User: A glutamate sits among aromatic side chains on one helix of this target, a ubiquitin-like protease family domain from Euplotes crassus. How does a 70-residue minibinder meet that surface?

Target sequence: MWVTDQVINFFYEYLNEYFQEGDKIKFLDPACVALMYHMTEIESLFEVFMPLKLDKADVIFCPINDNQSPFKTGGTHWALLVYLKATDSFHYFDSAGGEISNRRSVASKLRALISRRKESYFMKELSSEVETFRPGPRQENSYDCGLFVMATTLYLVSMYKANRRRLKSIDNFELIQHVNQDEVGEMRQYIRDLIFDVCCISDKYTLNKVF

Starting binder: MSSEELAEKLYEYVRNGGTSLWEFVKEEAEELGISPEEVLKMLGQFFVEFEESGKSPERSLEIAHIIFLQ

A model of the two together, with the target as the first chain:
């Protein structure tokens, strides 16, 4: 039942193809985010990740995983970090109500890449402060956090498009009306169908291993 | 060893029940005689290049198929 990083990245690639916003929206591969977290040298960070052109983005969607934890019986926790250029701010969405510790380190690294200035990485953490989005979408089980990441991403990119390619503020009430346990339950089947249709996976057993 | 080959080893590690990216990185660094940071760079270069190549949803699941799907 737990969503893997590969499903999130599949959906992110699908959204990128669907919305066609090019460099204006970055849907980061969870694998890139995990590697970014573990890199300790700013030179490595720039060498590897500058080609992503994060400085050109109006919105960056960054799936956060607690990669430091051993795999637990019952799965892995996902949350979403979002950068909004219009307010130059990071917003953190955690449907389990917690705060994954690596979110701040990732945000600091993203800010350095966005600014294209290695010096900004060593400045006070105040410039990388992450605001936990509250109240926000909340899961009612232990295993749907990945679906909440994807649903929140879909809602926010849709709002960016609807607002003539601008996302300055996020209405808590409207977000929760569109991203909640009922809507996320329907989204699980939608994503399974999408994977089946796009990738021609005919084996129900294989799809169940992914979801 | 290429960054692609290293990424394939990571996928196999995960498929075999591996749960720690950092432990994988440390083990590979020791085996290859390079620093953990260099292993991270090789993996990062693979995933960034994969993303830049104009990858599609099908290509993402090709990577997953190598490790998690038959």
């Amino acid at each position: 039942m737990w969503v893997t990083d590969q499903v999130i990245n599949f959906f992110y690639e699908y959204l990128n193809e669907y919305f066609q916003e090019g460099d204006k929206i970055k849907f980061l591969d969870p694998a890139c985010v995990a590697l970014m977290y573990h890199m300790t040298e700013i030179e490595s960070l720039f060498e590897v990740f500058m080609p992503l052109k994060l400085d050109k983005a109006d919105v960056i969607f960054c799936p956060i995983n607690d990669n430091q934890s051993p795999f637990k019986t019952g799965g892995t926790h996902w949350a979403l970090l979002v950068y909004l250029k219009a307010t130059d701010s990071f917003h953190y969405f955690d449907s389990a109500g917690g705060e994954i510790s690596n979110r701040r380190s990732v945000a600091s690294k993203l800010r350095a890449l966005i600014s294209r200035r290695k010096e900004s990485y060593f400045m006070k953490e105040l410039s990388s402060e992450v605001e936990t989005f509250r109240p926000g979408p909340r899961q009612e089980n232990s295993y749907d956090c990945g679906l909440f990441v994807m649903a929140t991403t879909l809602y926010l990119v849709s709002m960016y498009k609807a607002n003539r390619r601008r996302l300055k503020s996020i209405d808590n009430f409207e977000l929760i009306q569109h991203v909640n346990q009922d809507e996320v339950g329907e989204m699980r089947q939608y994503i399974r169908d999408l994977i089946f249709d796009v990738c021609c996976i005919s084996d129900k057993y294989t799809l169940n291993k992914v979801f | 060893m290429s960054s692609e080959e290293l990424a394939e080893k990571l996928y196999e590690y995960v498929r075999n029940g591996g749960t720690s990216l950092w432990e994988f990185v440390k083990e590979e660094a020791e085996e290859l005689g390079i620093s953990p940071e260099e292993v991270l760079k090789m993996l990062g270069q693979f995933f960034v290049e994969f993303e830049e190549s104009g990858k599609s949803p099908e290509r993402s699941l090709e990577i997953a198929h190598i490790i998690f799907l038959q």

Model: The binder's fourth helix lies by that glutamate, target E13, and its neighbor F10. Its second and third helices cover target L35, H38 and M39. All structures and binding outcomes here are computed, not measured.

User: Each variant swaps binder residues in the best design so far, beginning with the starting one. Take L21I with P57F. L21 rests on target A34 and L35, and P57 on target F10, E13, Y14 and E17. Better, worse or a tie?

Model: Better, by prediction, so both swaps carry forward. The binder shifts, and I21 only grazes its old partners. F57 meets target F10, E13, Y14 and F211. An aromatic ring plausibly suits these aromatic neighbors, though neither swap is tested alone.

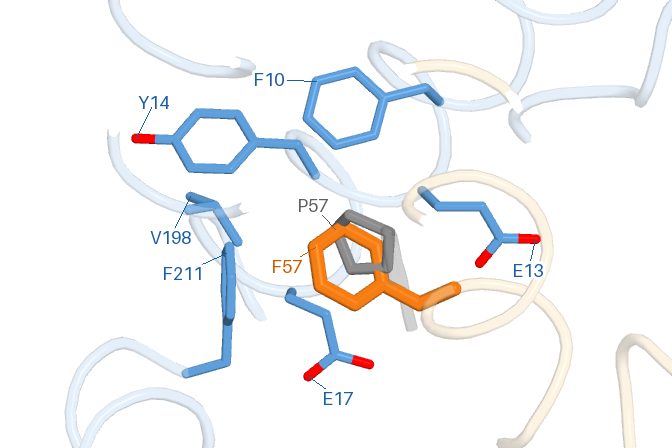
Binder swap P57F near target F10, E13 and Y14, with the old side chain gray, the new one orange and target residues blue. Only one of the repeated predictions is pictured each time, with dashes for its possible hydrogen bonds; the discussion ignores those that don't recur across predictions.

User: Is T19N with E37D bad news for binding? T19 touches target M1. E37 lies against target M39, E41 and S44, hydrogen bonding to T40, S44 and the backbone of T40 and E41.

Model: Yes, the prediction is worse. N19 brushes target P70 and K72, while D37 keeps only the E41 contact and the S44 bond. Aspartate may be too short to reach the loop backbone.

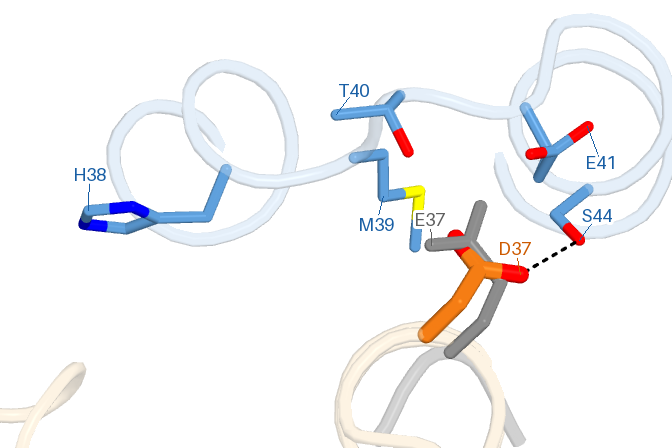
E37D beside target M39, T40, E41 and S44.

User: Should G44A, H65R and F68L together keep, gain or lose binding? G44 grazes target L35 and V48, H65 touches target C199, and F68 covers target V7 and I195.

Model: They are likely to lose a great deal. A44 presses on target L35 and F49, R65 bonds to the C199 backbone, and L68 meets R192, I195 and F196. The binder moves, and its W22 leaves target H38. The added methyl may crowd the interface, but any of the swaps could be responsible.

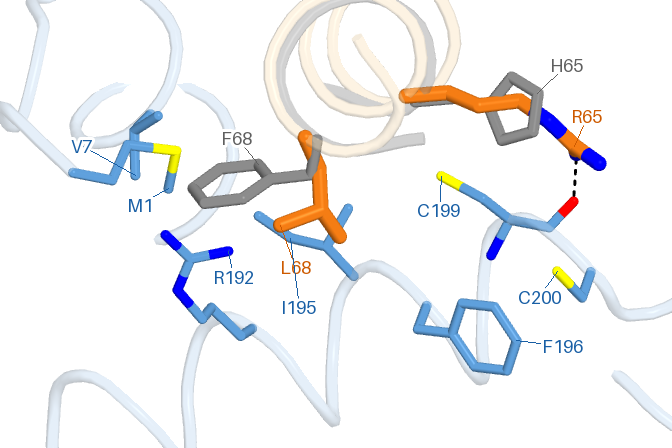
F68L and H65R near target V7, I195, F196 and C199.

User: Tell me if E51D, S56D and L61G compromise binding. E51 is near target E13, S56 hydrogen bonds to it, and L61 sits against target F10, V198, C199 and L207.

Model: Yes, severely in the prediction, which yields no reliable arrangement of the complex. Glycine removes a hydrophobic side chain and tends to loosen helices, while another acid near target E13 could add repulsion.

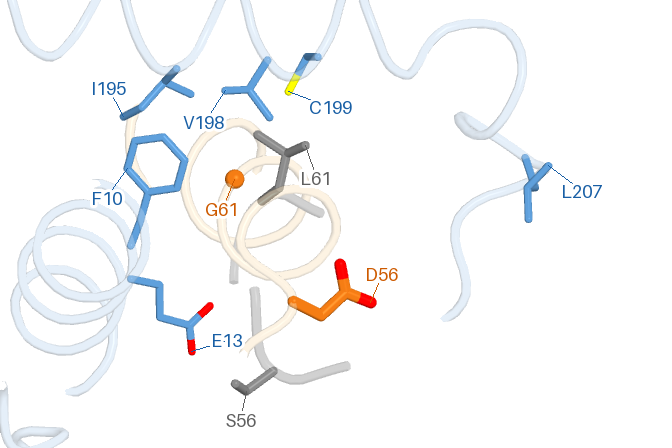
L61G and S56D with target F10, E13, V198 and C199.

User: Does binding get worse or better with E52K, S56D and E58M? E52 skims target P51 and L52, S56 bonds to target E13, and E58 skims target K204.

Model: Worse, most likely. The binder shifts, with K52 barely reaching target P51 and M58 barely reaching S202. D56 replaces a hydrogen bond to target E13 with a like charge, a plausible cause.

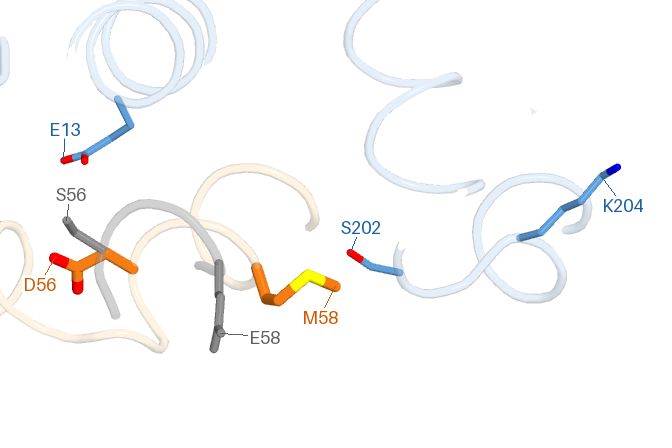
E58M and S56D with target E13, S202 and K204.

User: How would you tag E52V with F68L? E52 has that faint contact with target P51 and L52, and F68 covers target V7 and I195.

Model: Predicted better, and both swaps stay. V52 settles on target P51, while L68 only grazes I195. A nonpolar side chain against proline may explain the gain, although the pair cannot be separated.

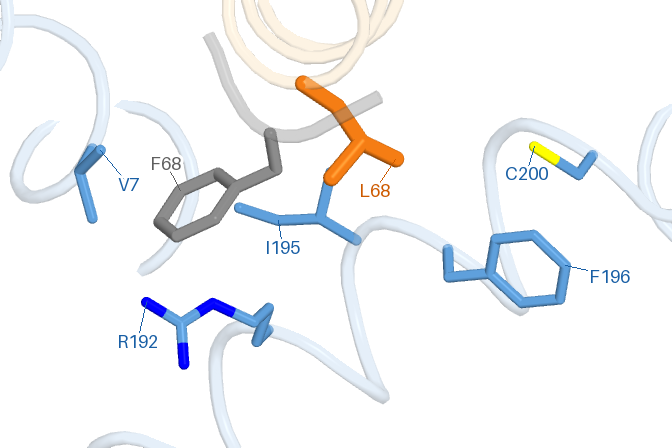
F68L near target V7 and I195.

User: Are S56N and L61V bad news? S56 bonds to target E13, and L61 touches target F10, V198 and C199.

Model: Neither good nor bad, by prediction, so the best design so far stands. N56 keeps the hydrogen bond and V61 keeps the same partners, suggesting some freedom in size at both positions.

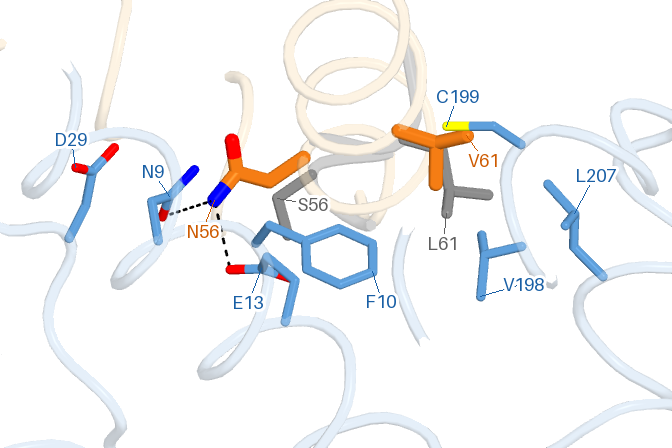
L61V and S56N with target F10, E13, V198 and C199.

User: What is expected of E37M, E51Q and F57L? E37 holds its hydrogen bonds around target T40, E51 lies by target E13 and L52, and F57 touches target E13, Y14, E17 and V198.

Model: A likely loss of binding. M37 touches target M39 and E41 but makes no hydrogen bonds, and L57 reaches only F10 and E13. Q51 bonds to the backbone of target F27 and D29, apparently too little to compensate.

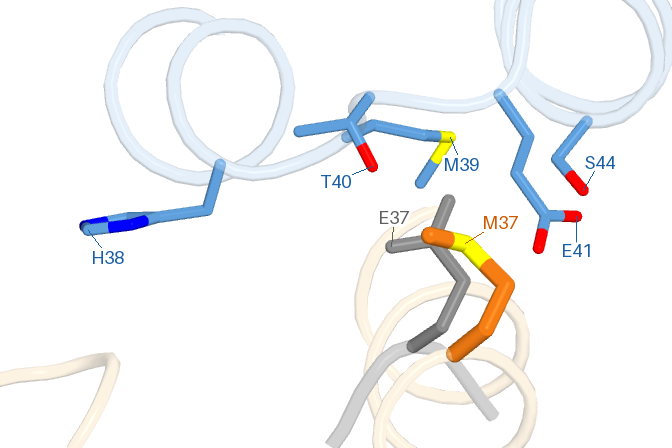
E37M beside target M39, T40, E41 and S44.

User: Do L10M and L43N compromise binding? L10 has no stable target partner, and L43 rests on target L35.

Model: Yes, predicted binding weakens. M10 skims target A31, and N43 still touches L35. The contacts explain little, though a polar amide may be a poor match for leucine.

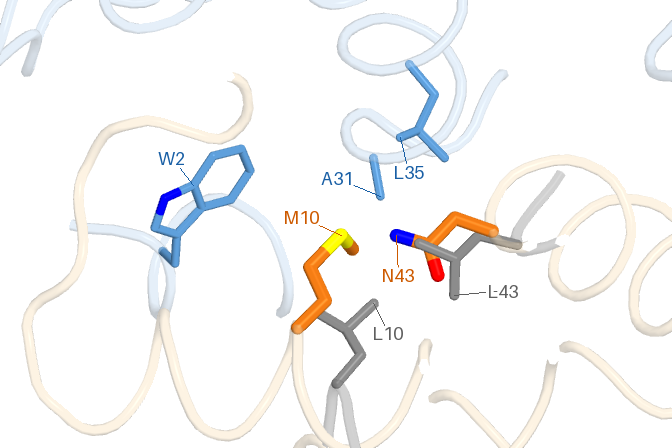
L43N and L10M near target A31 and L35.

User: Worse or better with E51R alone? E51 touches target L52 and lies near the like charge of target E13.

Model: Better, most likely, and it joins the best design so far. R51 keeps the L52 contact and forms a salt bridge with target E13. This swap alone earns the credit, probably by turning repulsion into attraction.

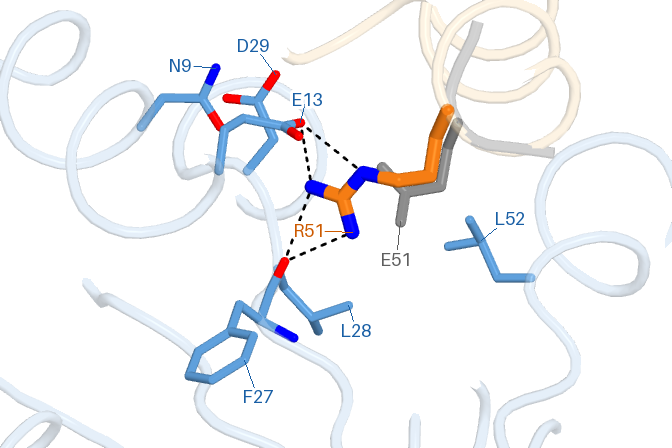
E51R with target E13 and L52.

User: Give me a tag for L40I with G44A. L40 lies on target L35, H38 and M39, and G44 grazes target L35 and V48.

Model: Predicted worse. I40 keeps target L35 but trades H38 and M39 for P70, and A44 meets L35 and F49. Binder E37 loses its bonds to target T40, hinting that the third helix sits less well.

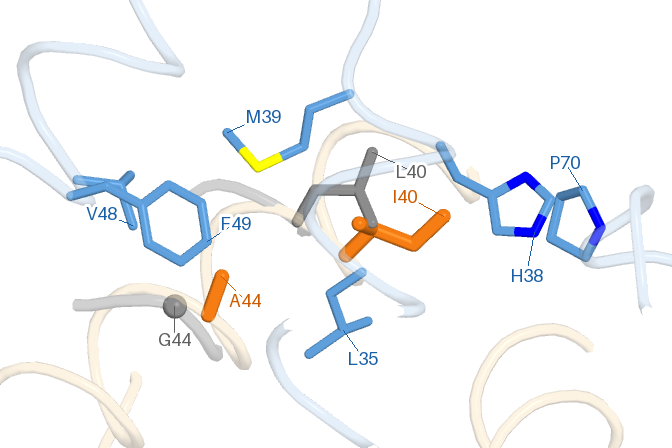
L40I and G44A near target L35, H38, M39 and F49.

User: Is W22E with S60V bad news? W22 leans on target H38, and S60 on target F10 and E13.

Model: Yes, very bad in the prediction. E22 still touches H38, and V60 adds target V198, but binder L40, F47 and F57 each lose a partner. Valine's branching may be awkward in this spot, and glutamate lacks tryptophan's broad face.

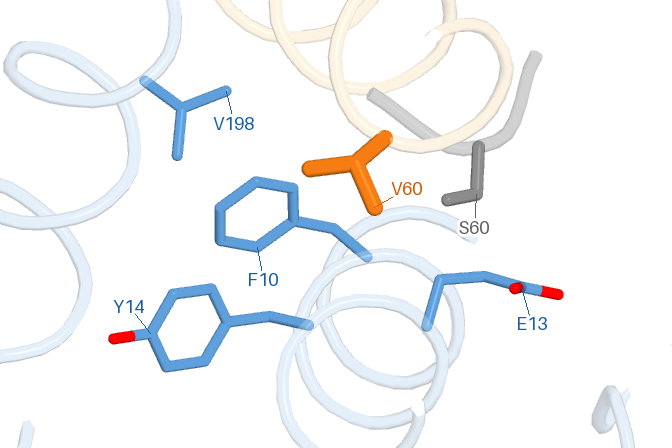
S60V near target F10, E13 and V198, with the old binder laid onto the new pose.

User: Does A64L keep, gain or lose binding? A64 touches target F10 and I195.

Model: It is likely to keep it, and the swap is not adopted. L64 adds target Q6, but binder S60 leaves F10 and binder H65 leaves C199, so the changes may cancel.

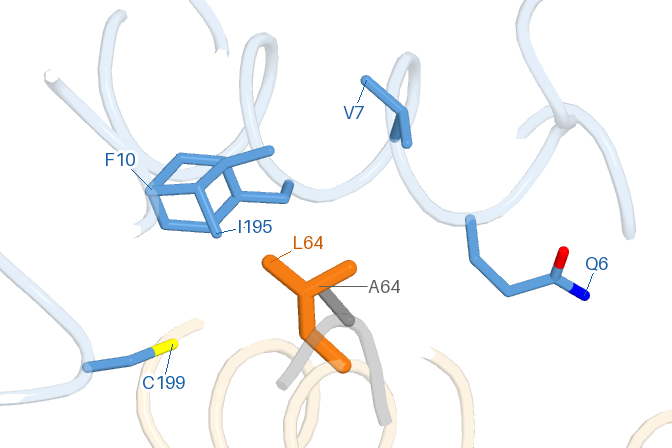
A64L among target Q6, F10 and I195.

User: Does W22E on its own compromise binding, given that W22 leans on target H38?

Model: Yes, predicted binding falls. E22 hardly reaches H38, suggesting that the large ring is a better partner for histidine. The drop is smaller than with S60V included, so that swap probably adds a cost.

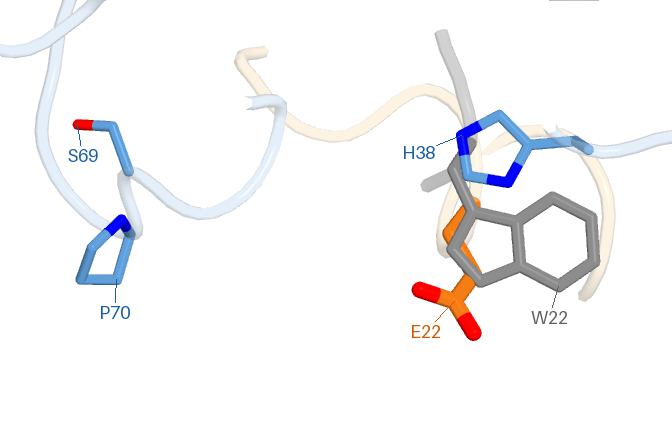
W22E beside target H38.

User: Which way does binding go with G44A and S60V? G44 grazes target L35 and V48, and S60 touches target F10 and E13.

Model: Much worse, most likely. A44 meets target L35 and F49, and V60 keeps serine's partners. The binder shifts, and its E37 loses target S44. Both positions may need to stay small.

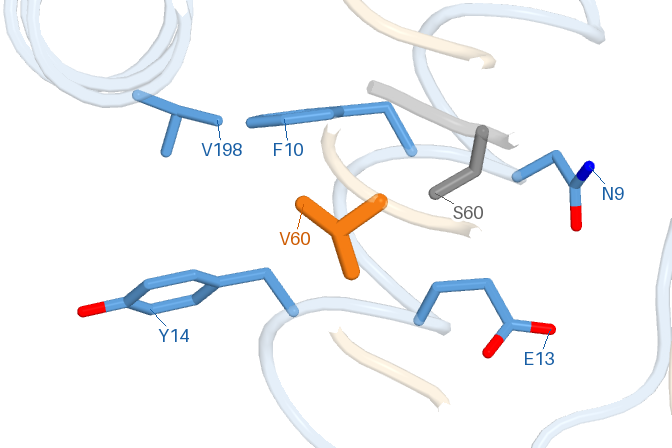
S60V beside target F10 and E13.

User: Better, worse or a tie for W22E, L40I and F47L? W22 touches target H38, L40 touches target L35, H38 and M39, and F47 touches target C32 and L35.

Model: Worse, by prediction. E22 stays on H38 and bonds to target N67, I40 keeps its partners, and L47 meets A31 and C32 but leaves L35. Binder E37 loses bonds to target T40 and S44. W22E is costly alone, so the other swaps' share is unclear.

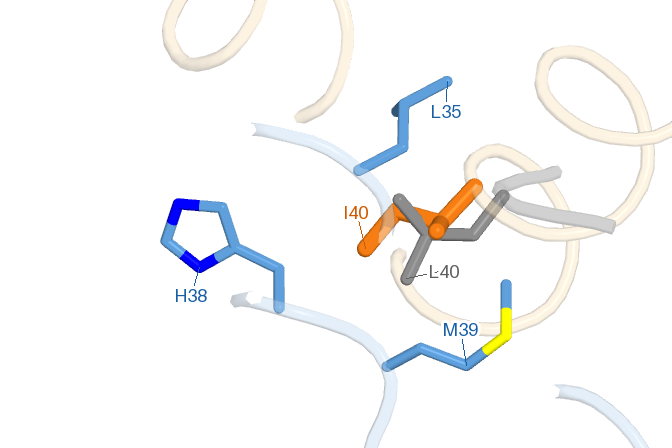
L40I against target L35, H38 and M39.

User: Are E23A and G44V bad news? E23 skims target P70, and G44 skims target L35 and V48.

Model: Yes, binding is predicted to drop. A23 has no lasting contact. V44 presses on target L35, V48 and F49, while binder E37 loses a bond to target T40. As with alanine, a side chain here may wedge the surfaces apart.

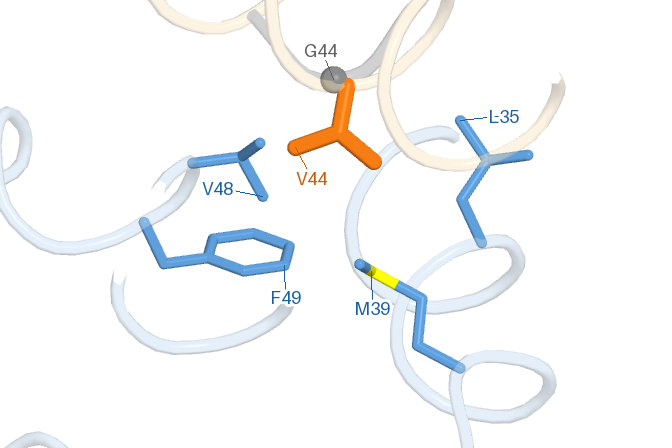
G44V among target L35, V48 and F49.

User: Should V14I, L61K and A64L keep, gain or lose binding? V14 grazes target Q6, L61 touches target F10, V198 and C199, and A64 touches target F10 and I195.

Model: They are likely to gain, and all are kept. I14 still grazes Q6. K61 retains leucine's partners, presumably through its hydrocarbon stem, and L64 spans target Q6, V7, F10 and I195. Since A64L alone ties, the gain seems to need one or both companions.

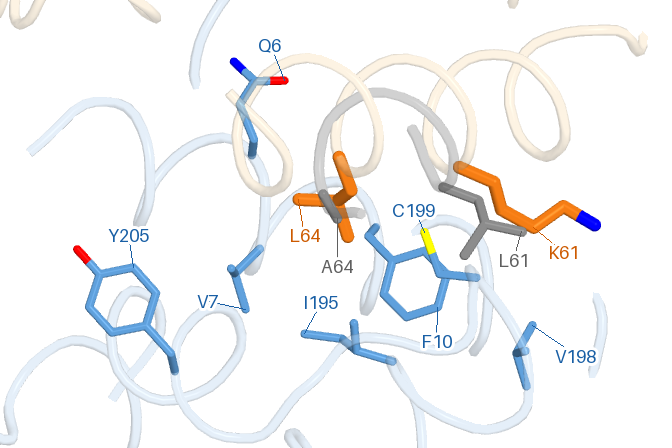
L61K and A64L near target Q6, V7, F10, I195, V198 and C199.

User: Which design is best overall?

Model: That one, combining V14I, L21I, E51R, E52V, P57F, L61K, A64L and F68L. It is predicted to bind far better than the start, with a confidently modelled interface.

Final binder: MSSEELAEKLYEYIRNGGTSIWEFVKEEAEELGISPEEVLKMLGQFFVEFRVSGKSFERSKEILHIILLQ

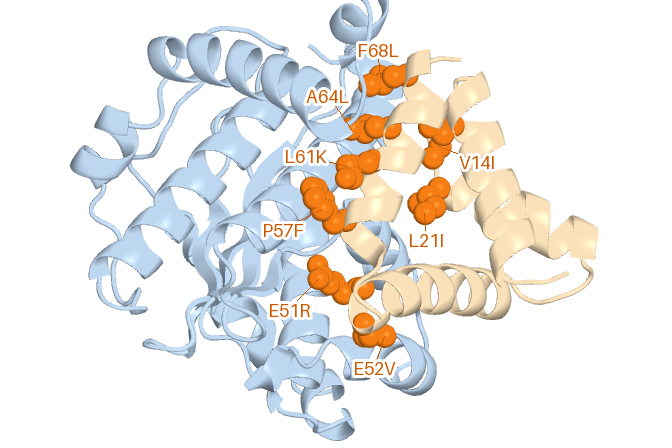
The final complex, with the target pale blue, the binder pale orange and side chains that differ from the start as orange spheres.

User: What does this target want from a binder?

Model: Around target E13, the predictions favor a positive charge at binder position 51 and a neutral hydrogen bond donor at 56. Along target F10, Y14, I195 and V198, they favor an aromatic ring at 57 and hydrocarbon bulk at 61, even lysine's, with leucine fitting at 64.

On the other patch, they favor binder W22 against target H38, hydrophobic residues at 40, 43 and 47 over target L35, and valine at 52 against target P51. Binder E37 has the reach to hydrogen bond with the target's T40 loop.

They argue against acids near target E13, glycine at binder position 61, valine at 60 and any side chain at 44. The evidence is clearest for R51 and W22, since most other swaps come in groups.